Engineer: The target is a peroxiredoxin family protein from Chitinophaga, possibly one domain of it: MVVIVFSVDCDHCKHLTTDIIKNIDKFKNKQVLMITPFGPQPMAQYYSDFKIANYPTITMASEPTRQIMYFYNLKEFPGVYFYDKKGNLIEKHFEGGVTAADLLK

The starting binder is a 63-residue minibinder: MTFEEFFDLAKEKRIKNFGKIDEKEYRRDAREFWDKYKKDGIPDDILLFLAIINPKMTILKKQ

Where do they meet?

Analyst: The binder's first and third helices cover a largely hydrophobic target surface around Leu33, Ile68 and Phe71, while a binder strand pairs with the target's Met60 and Ser62. All structures and binding effects here are predicted, not measured. Each variant changes the baseline, the best binder so far.

Engineer: Does leucine in place of Phe49, with valine in place of Ile59, strengthen binding?

Analyst: Yes, stronger binding is predicted, and both carry forward. Leu49 keeps the target's Phe71 and Tyr83 but gives up Met1, Val3, Leu33 and Tyr72, while the binder's Ile52 gains Phe71. Position 59 only grazes the target either way. The smaller leucine may let the helix settle, but neither change is isolated.

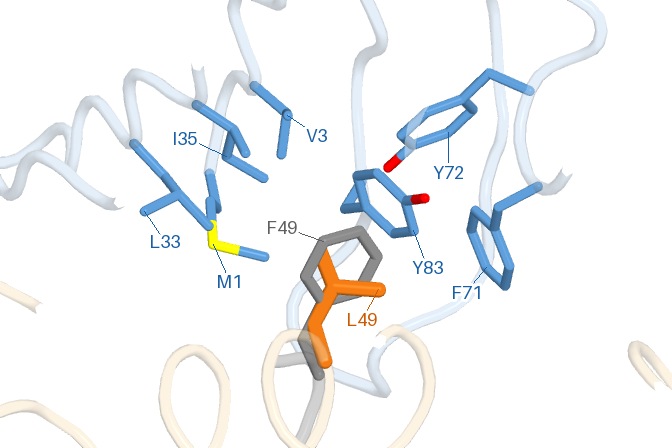
Leucine in place of Phe49 near the target's Phe71 and Tyr83, with old side chains gray, new ones orange and target residues blue. Each close-up shows one of several predicted models, with close polar atoms joined by dashes; some don't hold up in repeat predictions, and the text doesn't count them.

Engineer: I wonder whether serine in place of Pro43 weakens the binder.

Analyst: It is predicted to be stronger, in fact, and joins the baseline. This loop position loses its packing on the target's Gln31, while the binder's Ile53 regains Gln67. A more flexible loop may help the adjoining helix sit.

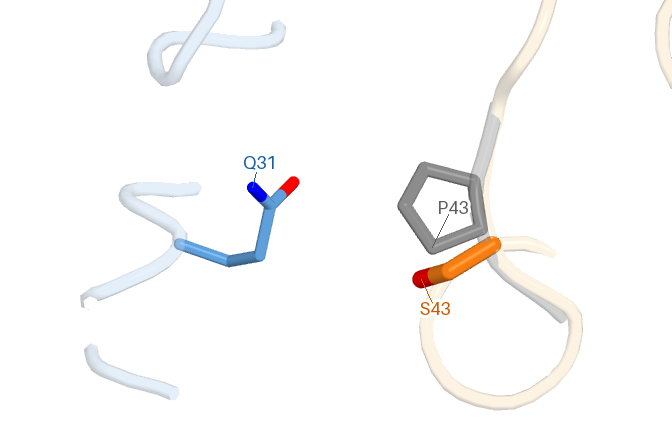
Serine in place of Pro43 beside the target's Gln31.

Engineer: Say we put lysine in place of Leu9, glutamate in place of Asp45 and alanine in place of Met57. Gain or loss?

Analyst: No real predicted change, so the baseline stays. Position 9 remains off the interface. Glu45 reaches the target's Met1, while the short Ala57 gives up most packing on Ser62 and Glu63. These effects might cancel.

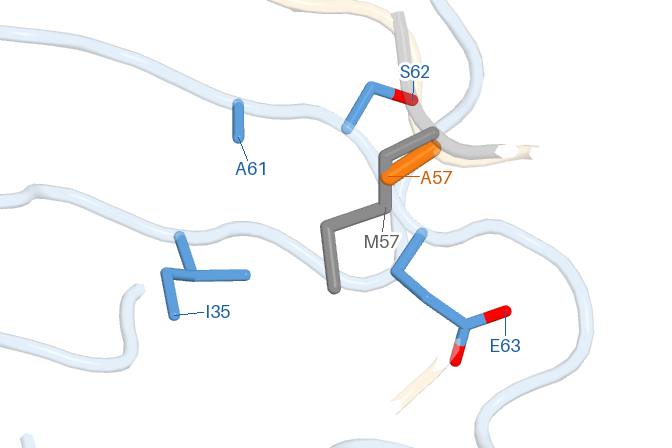
Alanine in place of Met57 near the target's Ser62 and Glu63.

Engineer: Does binding improve with isoleucine in place of both Asp45 and Leu49, plus tyrosine in place of Lys62?

Analyst: No, predicted binding weakens. Ile49 trades the target's Phe71 for Met1 and Leu33, Ile45 meets Lys85, and Tyr62 adds Ala53 and Pro56. The binder's Arg14, Phe18 and Ile53 all lose the target's Gln67, which may outweigh the new packing.

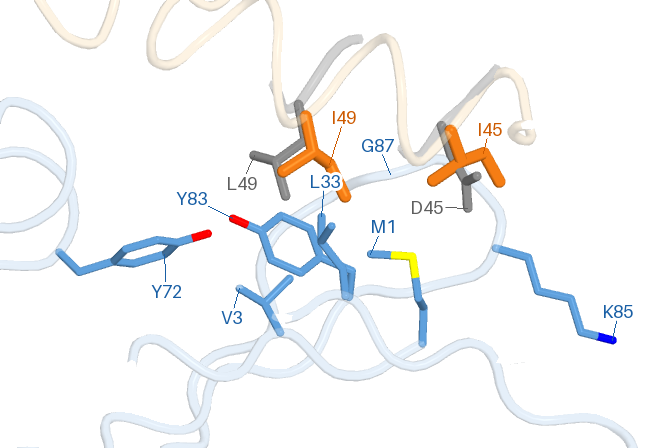
Isoleucine in place of Leu49 and Asp45, near the target's Met1, Leu33, Tyr83 and Lys85.

Engineer: Is it a weaker binder with isoleucine in place of Leu9 and phenylalanine in place of Leu60?

Analyst: Just equivalent, as modelled. Position 9 still makes no lasting contact. On the strand, Phe60 covers the target's Met43, Ala44 and Tyr47 as leucine does, keeping the backbone hydrogen bond to Met60.

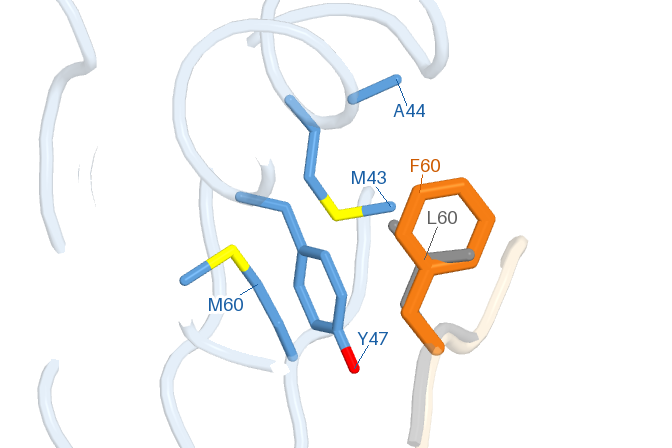
Phenylalanine in place of Leu60 against the target's Met43, Ala44 and Tyr47.

Engineer: Suppose we use valine in place of Leu60. Gain or loss?

Analyst: A predicted loss. Valine keeps the strand pairing and the target's Tyr47, but loses Met43 and Ala44, so it is probably too short for this hydrophobic patch. The binder's Ile53 also slips off Gln67.

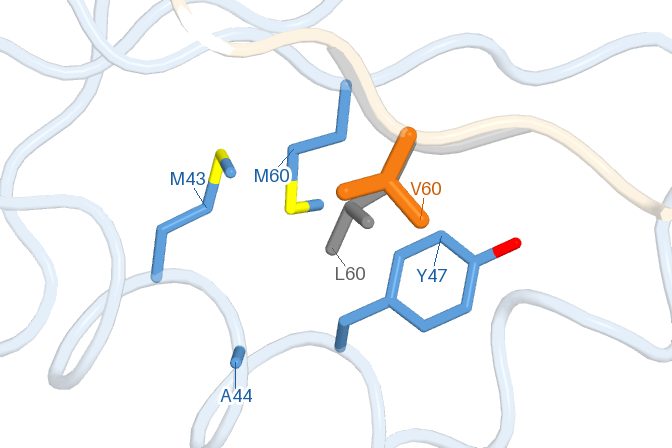
Valine in place of Leu60, with the target's Met43, Ala44 and Tyr47.

Engineer: Do isoleucine in place of Asn17, valine in place of Ile53 and arginine in place of Asn54 strengthen binding?

Analyst: No, it is expected to weaken. Ile17 and Val53 keep their target partners. Arg54 forms a salt bridge with the target's Glu63, replacing asparagine's hydrogen bonds to Glu63 and Thr65. An exposed charge pair may be poor compensation, though any of the changes could be responsible.

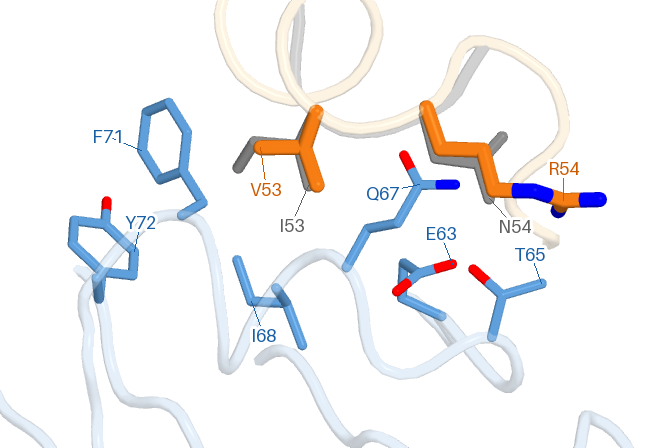
Valine in place of Ile53 and arginine in place of Asn54, near the target's Glu63, Thr65 and Ile68.

Engineer: I wonder if proline in place of Lys62 weakens it.

Analyst: It is predicted to hold level. Proline, which has no backbone NH, loses the hydrogen bond to the target's Tyr47, and the binder's Lys61 loses contacts too. New packing on the target's Ala53, Tyr55 and Pro56 may compensate.

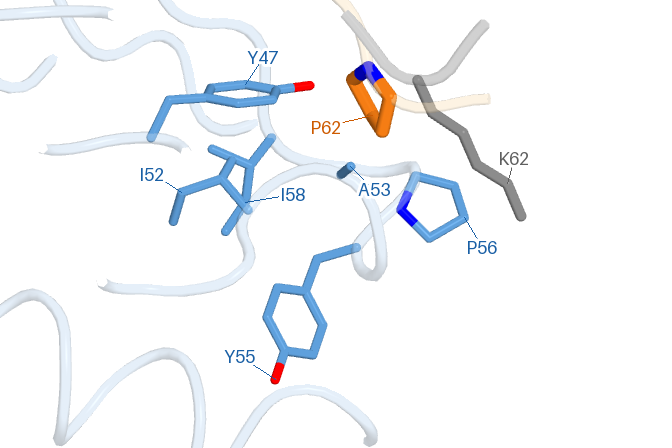
Proline in place of Lys62 near the target's Tyr47, Ala53, Tyr55 and Pro56.

Engineer: Say we put leucine in place of Ile53. What happens?

Analyst: A computed loss. Isoleucine touches the target's Gln67, Ile68 and Phe71, while leucine retains only Ile68. The binder's Arg14 and Phe18 also lose Gln67. The side chains are the same size, so branching close to the backbone probably matters here.

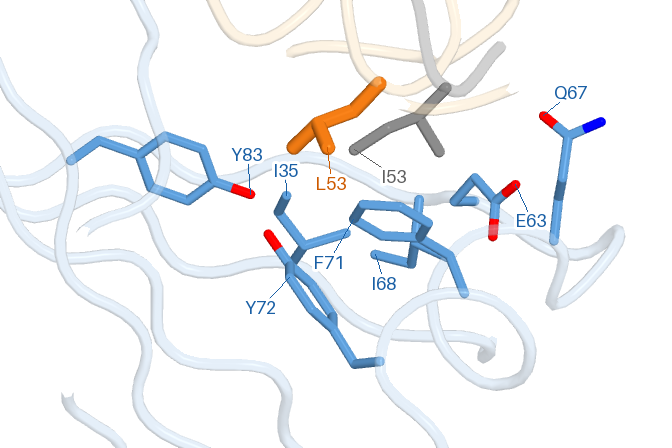
Leucine in place of Ile53 near the target's Gln67, Ile68 and Phe71.

Engineer: Does binding strengthen with arginine in place of Lys13, valine in place of Ile42 and alanine in place of Lys62?

Analyst: Yes, in the prediction, and all three enter the baseline. Ala62 keeps the backbone bond to the target's Tyr47 and adds packing on Ala53. Arg13 only brushes Gly87, and position 42 stays clear of the target. These small differences don't single out a cause.

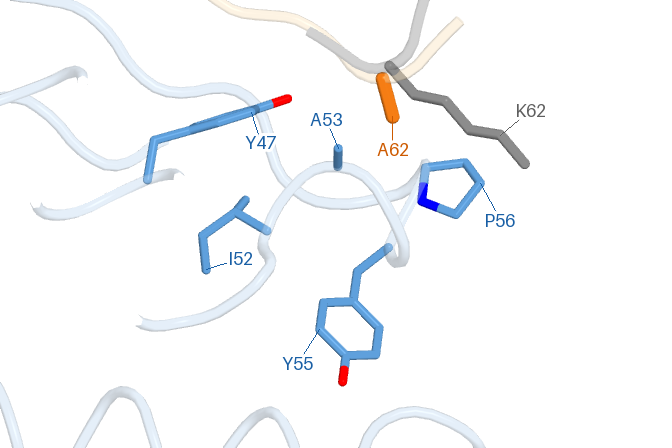
Alanine in place of Lys62 beside the target's Tyr47 and Ala53.

Engineer: Would serine in place of Asp45 make a weaker binder?

Analyst: An equivalent one, as predicted. In this baseline Asp45 hydrogen-bonds to the target's Gln31, and serine does likewise, so the charge seems unnecessary.

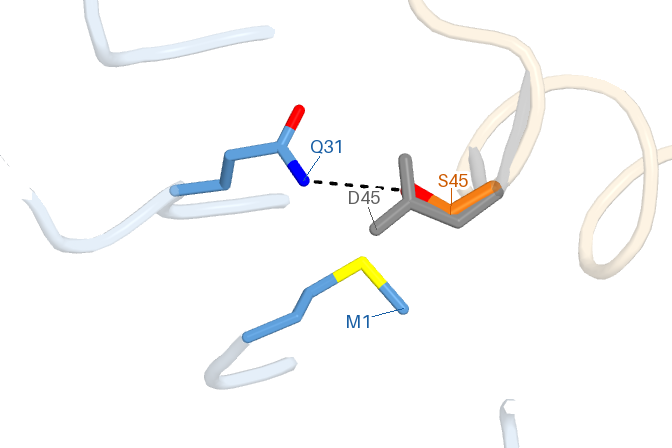
Serine in place of Asp45 near the target's Gln31.

Engineer: Take methionine in place of Leu60. Gain or loss?

Analyst: Neither is predicted. The long, flexible side chain still spans the target's Met43, Ala44 and Tyr47, though the binder's Lys61 stops packing on Thr59.

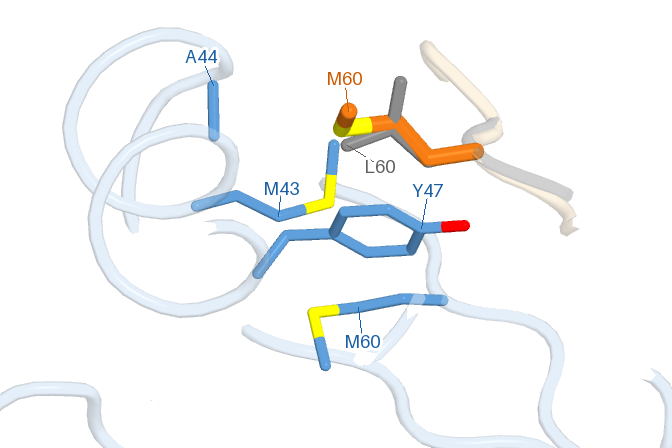
Methionine in place of Leu60 against the target's Met43, Ala44 and Tyr47.

Engineer: Does glutamine in place of Ile46 bring stronger binding?

Analyst: No, predicted binding matches the baseline. Glutamine still packs on the target's Met1 and Leu33 and hydrogen-bonds to Gln31 and Thr59, while the binder's Asp45 loses Gln31. This partly polar edge apparently accepts either chemistry.

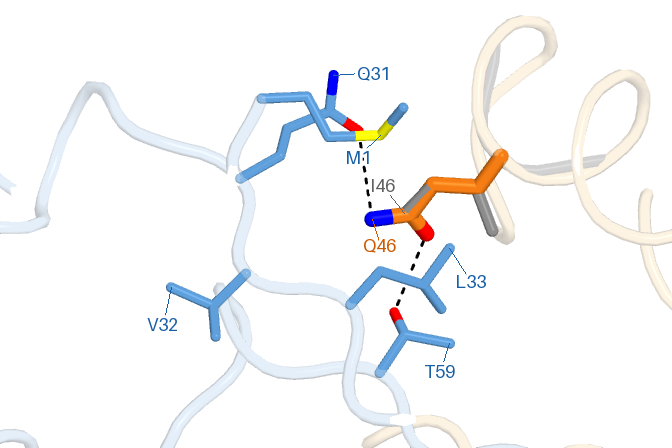
Glutamine in place of Ile46 among the target's Met1, Gln31, Leu33 and Thr59.

Engineer: I wonder whether glutamate in place of Ala62 weakens binding.

Analyst: It is modelled as equivalent. Both the backbone bond to the target's Tyr47 and the packing on Ala53 persist, and the carboxylate finds no partner.

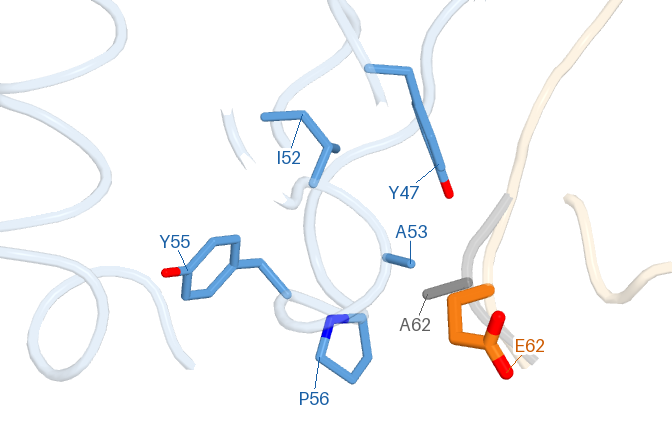
Glutamate in place of Ala62 beside the target's Tyr47 and Ala53.

Engineer: Say we put histidine in place of Lys61. Any change?

Analyst: None to speak of in the prediction. Lysine bonds to the backbone of the target's Pro56 and packs on Thr59. Histidine hydrogen-bonds to Thr59 instead, apparently an even exchange.

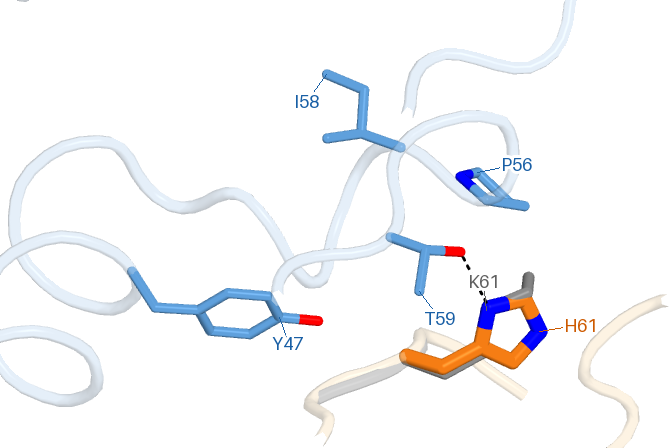
Histidine in place of Lys61 near the target's Pro56 and Thr59.

Engineer: Does phenylalanine in place of Leu60, now on its own, strengthen binding?

Analyst: No, predicted binding is level again. The ring meets the same target residues as leucine, so its extra bulk seems to add little.

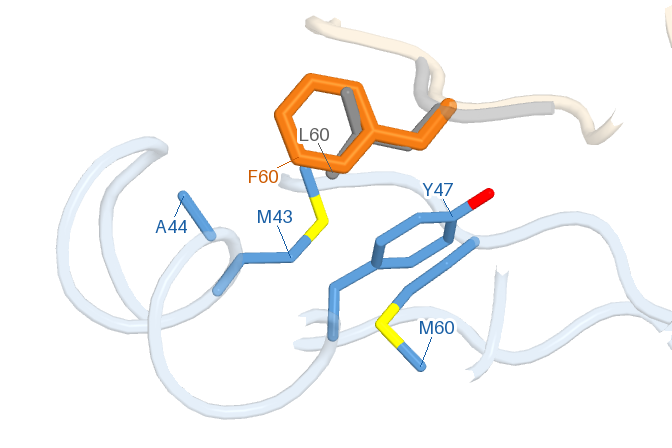
Phenylalanine in place of Leu60, with the target's Met43, Ala44, Tyr47 and Met60.

Engineer: Is the binder weaker with leucine in place of both Phe18 and Ile46, plus isoleucine in place of Met57?

Analyst: Yes, predicted to be far weaker. Leu18 loses the ring's whole footprint on the target's Gln67, Tyr70 and Phe71. The binder's Arg14 also loses Gln67, and its Leu50 loses Ile35 and Ala61. Leu46 and Ile57 keep and extend their contacts, so I suspect position 18, though it isn't isolated.

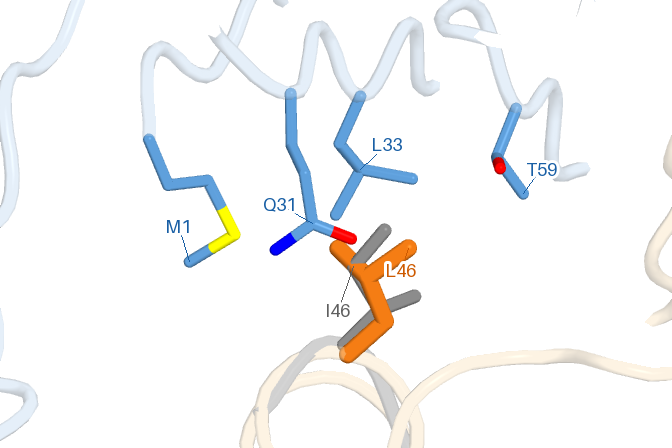
Leucine in place of Ile46 among the target's Met1, Gln31, Leu33 and Thr59.

Engineer: Suppose we use tyrosine in place of Leu60. Gain or loss?

Analyst: No real computed change. Tyrosine preserves the packing on the target's Met43, Ala44 and Tyr47. The binder's Ala62 loses its bond to Tyr47 at no evident cost.

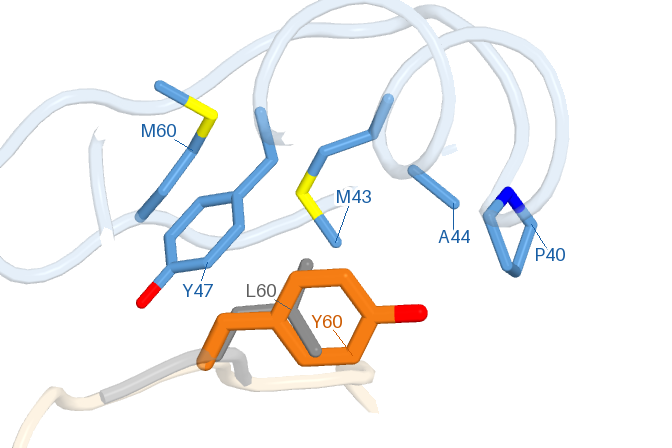
Tyrosine in place of Leu60 against the target's Met43, Ala44 and Tyr47.

Engineer: Does isoleucine in place of Asp45, alone, strengthen binding?

Analyst: No, it is predicted to match the baseline. It exchanges the hydrogen bond to the target's Gln31 for packing on Met1, Lys86 and Gly87, and the binder's Arg13 bonds to Gly87's backbone. This hints that the earlier loss with Ile45 came from its companion changes.

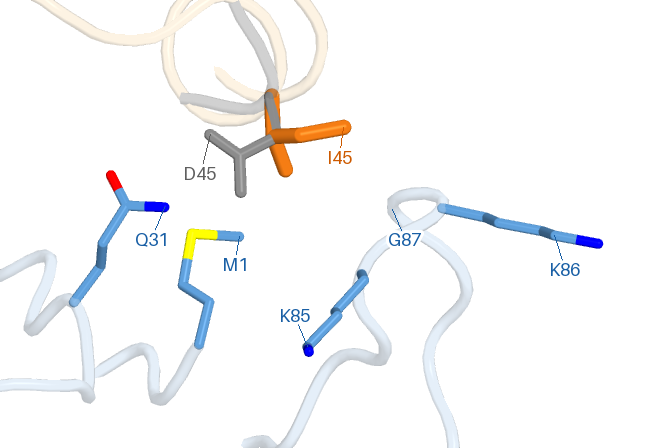
Isoleucine in place of Asp45 near the target's Met1, Lys86 and Gly87.

Engineer: Which design comes out best?

Analyst: The one carrying Arg13, Val42, Ser43, Leu49, Val59 and Ala62, predicted to bind far better than the start: MTFEEFFDLAKERRIKNFGKIDEKEYRRDAREFWDKYKKDGVSDDILLLLAIINPKMTVLKAQ

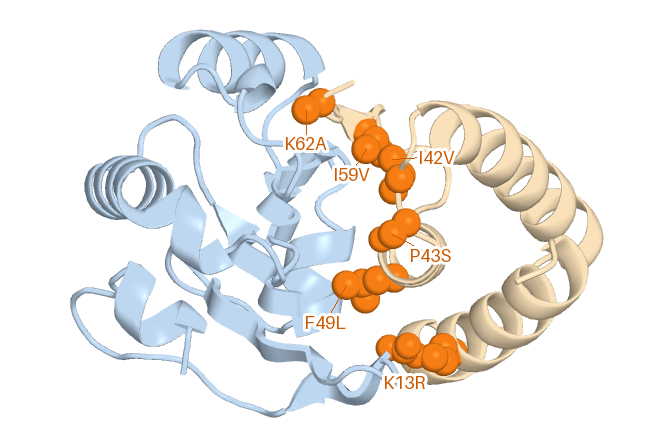
The final complex, with the target pale blue, the binder pale orange and side chains that differ from the start as orange spheres.

Engineer: So what does this target want?

Analyst: The predictions favor keeping the target's Gln67 and Phe71 covered, using the binder's Arg14 for a hydrogen bond and its aromatic Phe18, branched Ile53 and Leu49 for packing. The best design also rests its Leu50 on the target's Leu33, Ile35 and Ala61, and bonds its Asn54 to Glu63 and Thr65.

They also favor a paired strand with leucine, methionine or an aromatic ring at binder position 60, and serine over proline at 43. Positions 45, 46, 61 and 62 tolerate varied chemistry. Avoid valine at 60 and leucine at 53, and be wary of leucine at 18, isoleucine at 49 and arginine at 54, which appear only in combinations predicted to bind more weakly.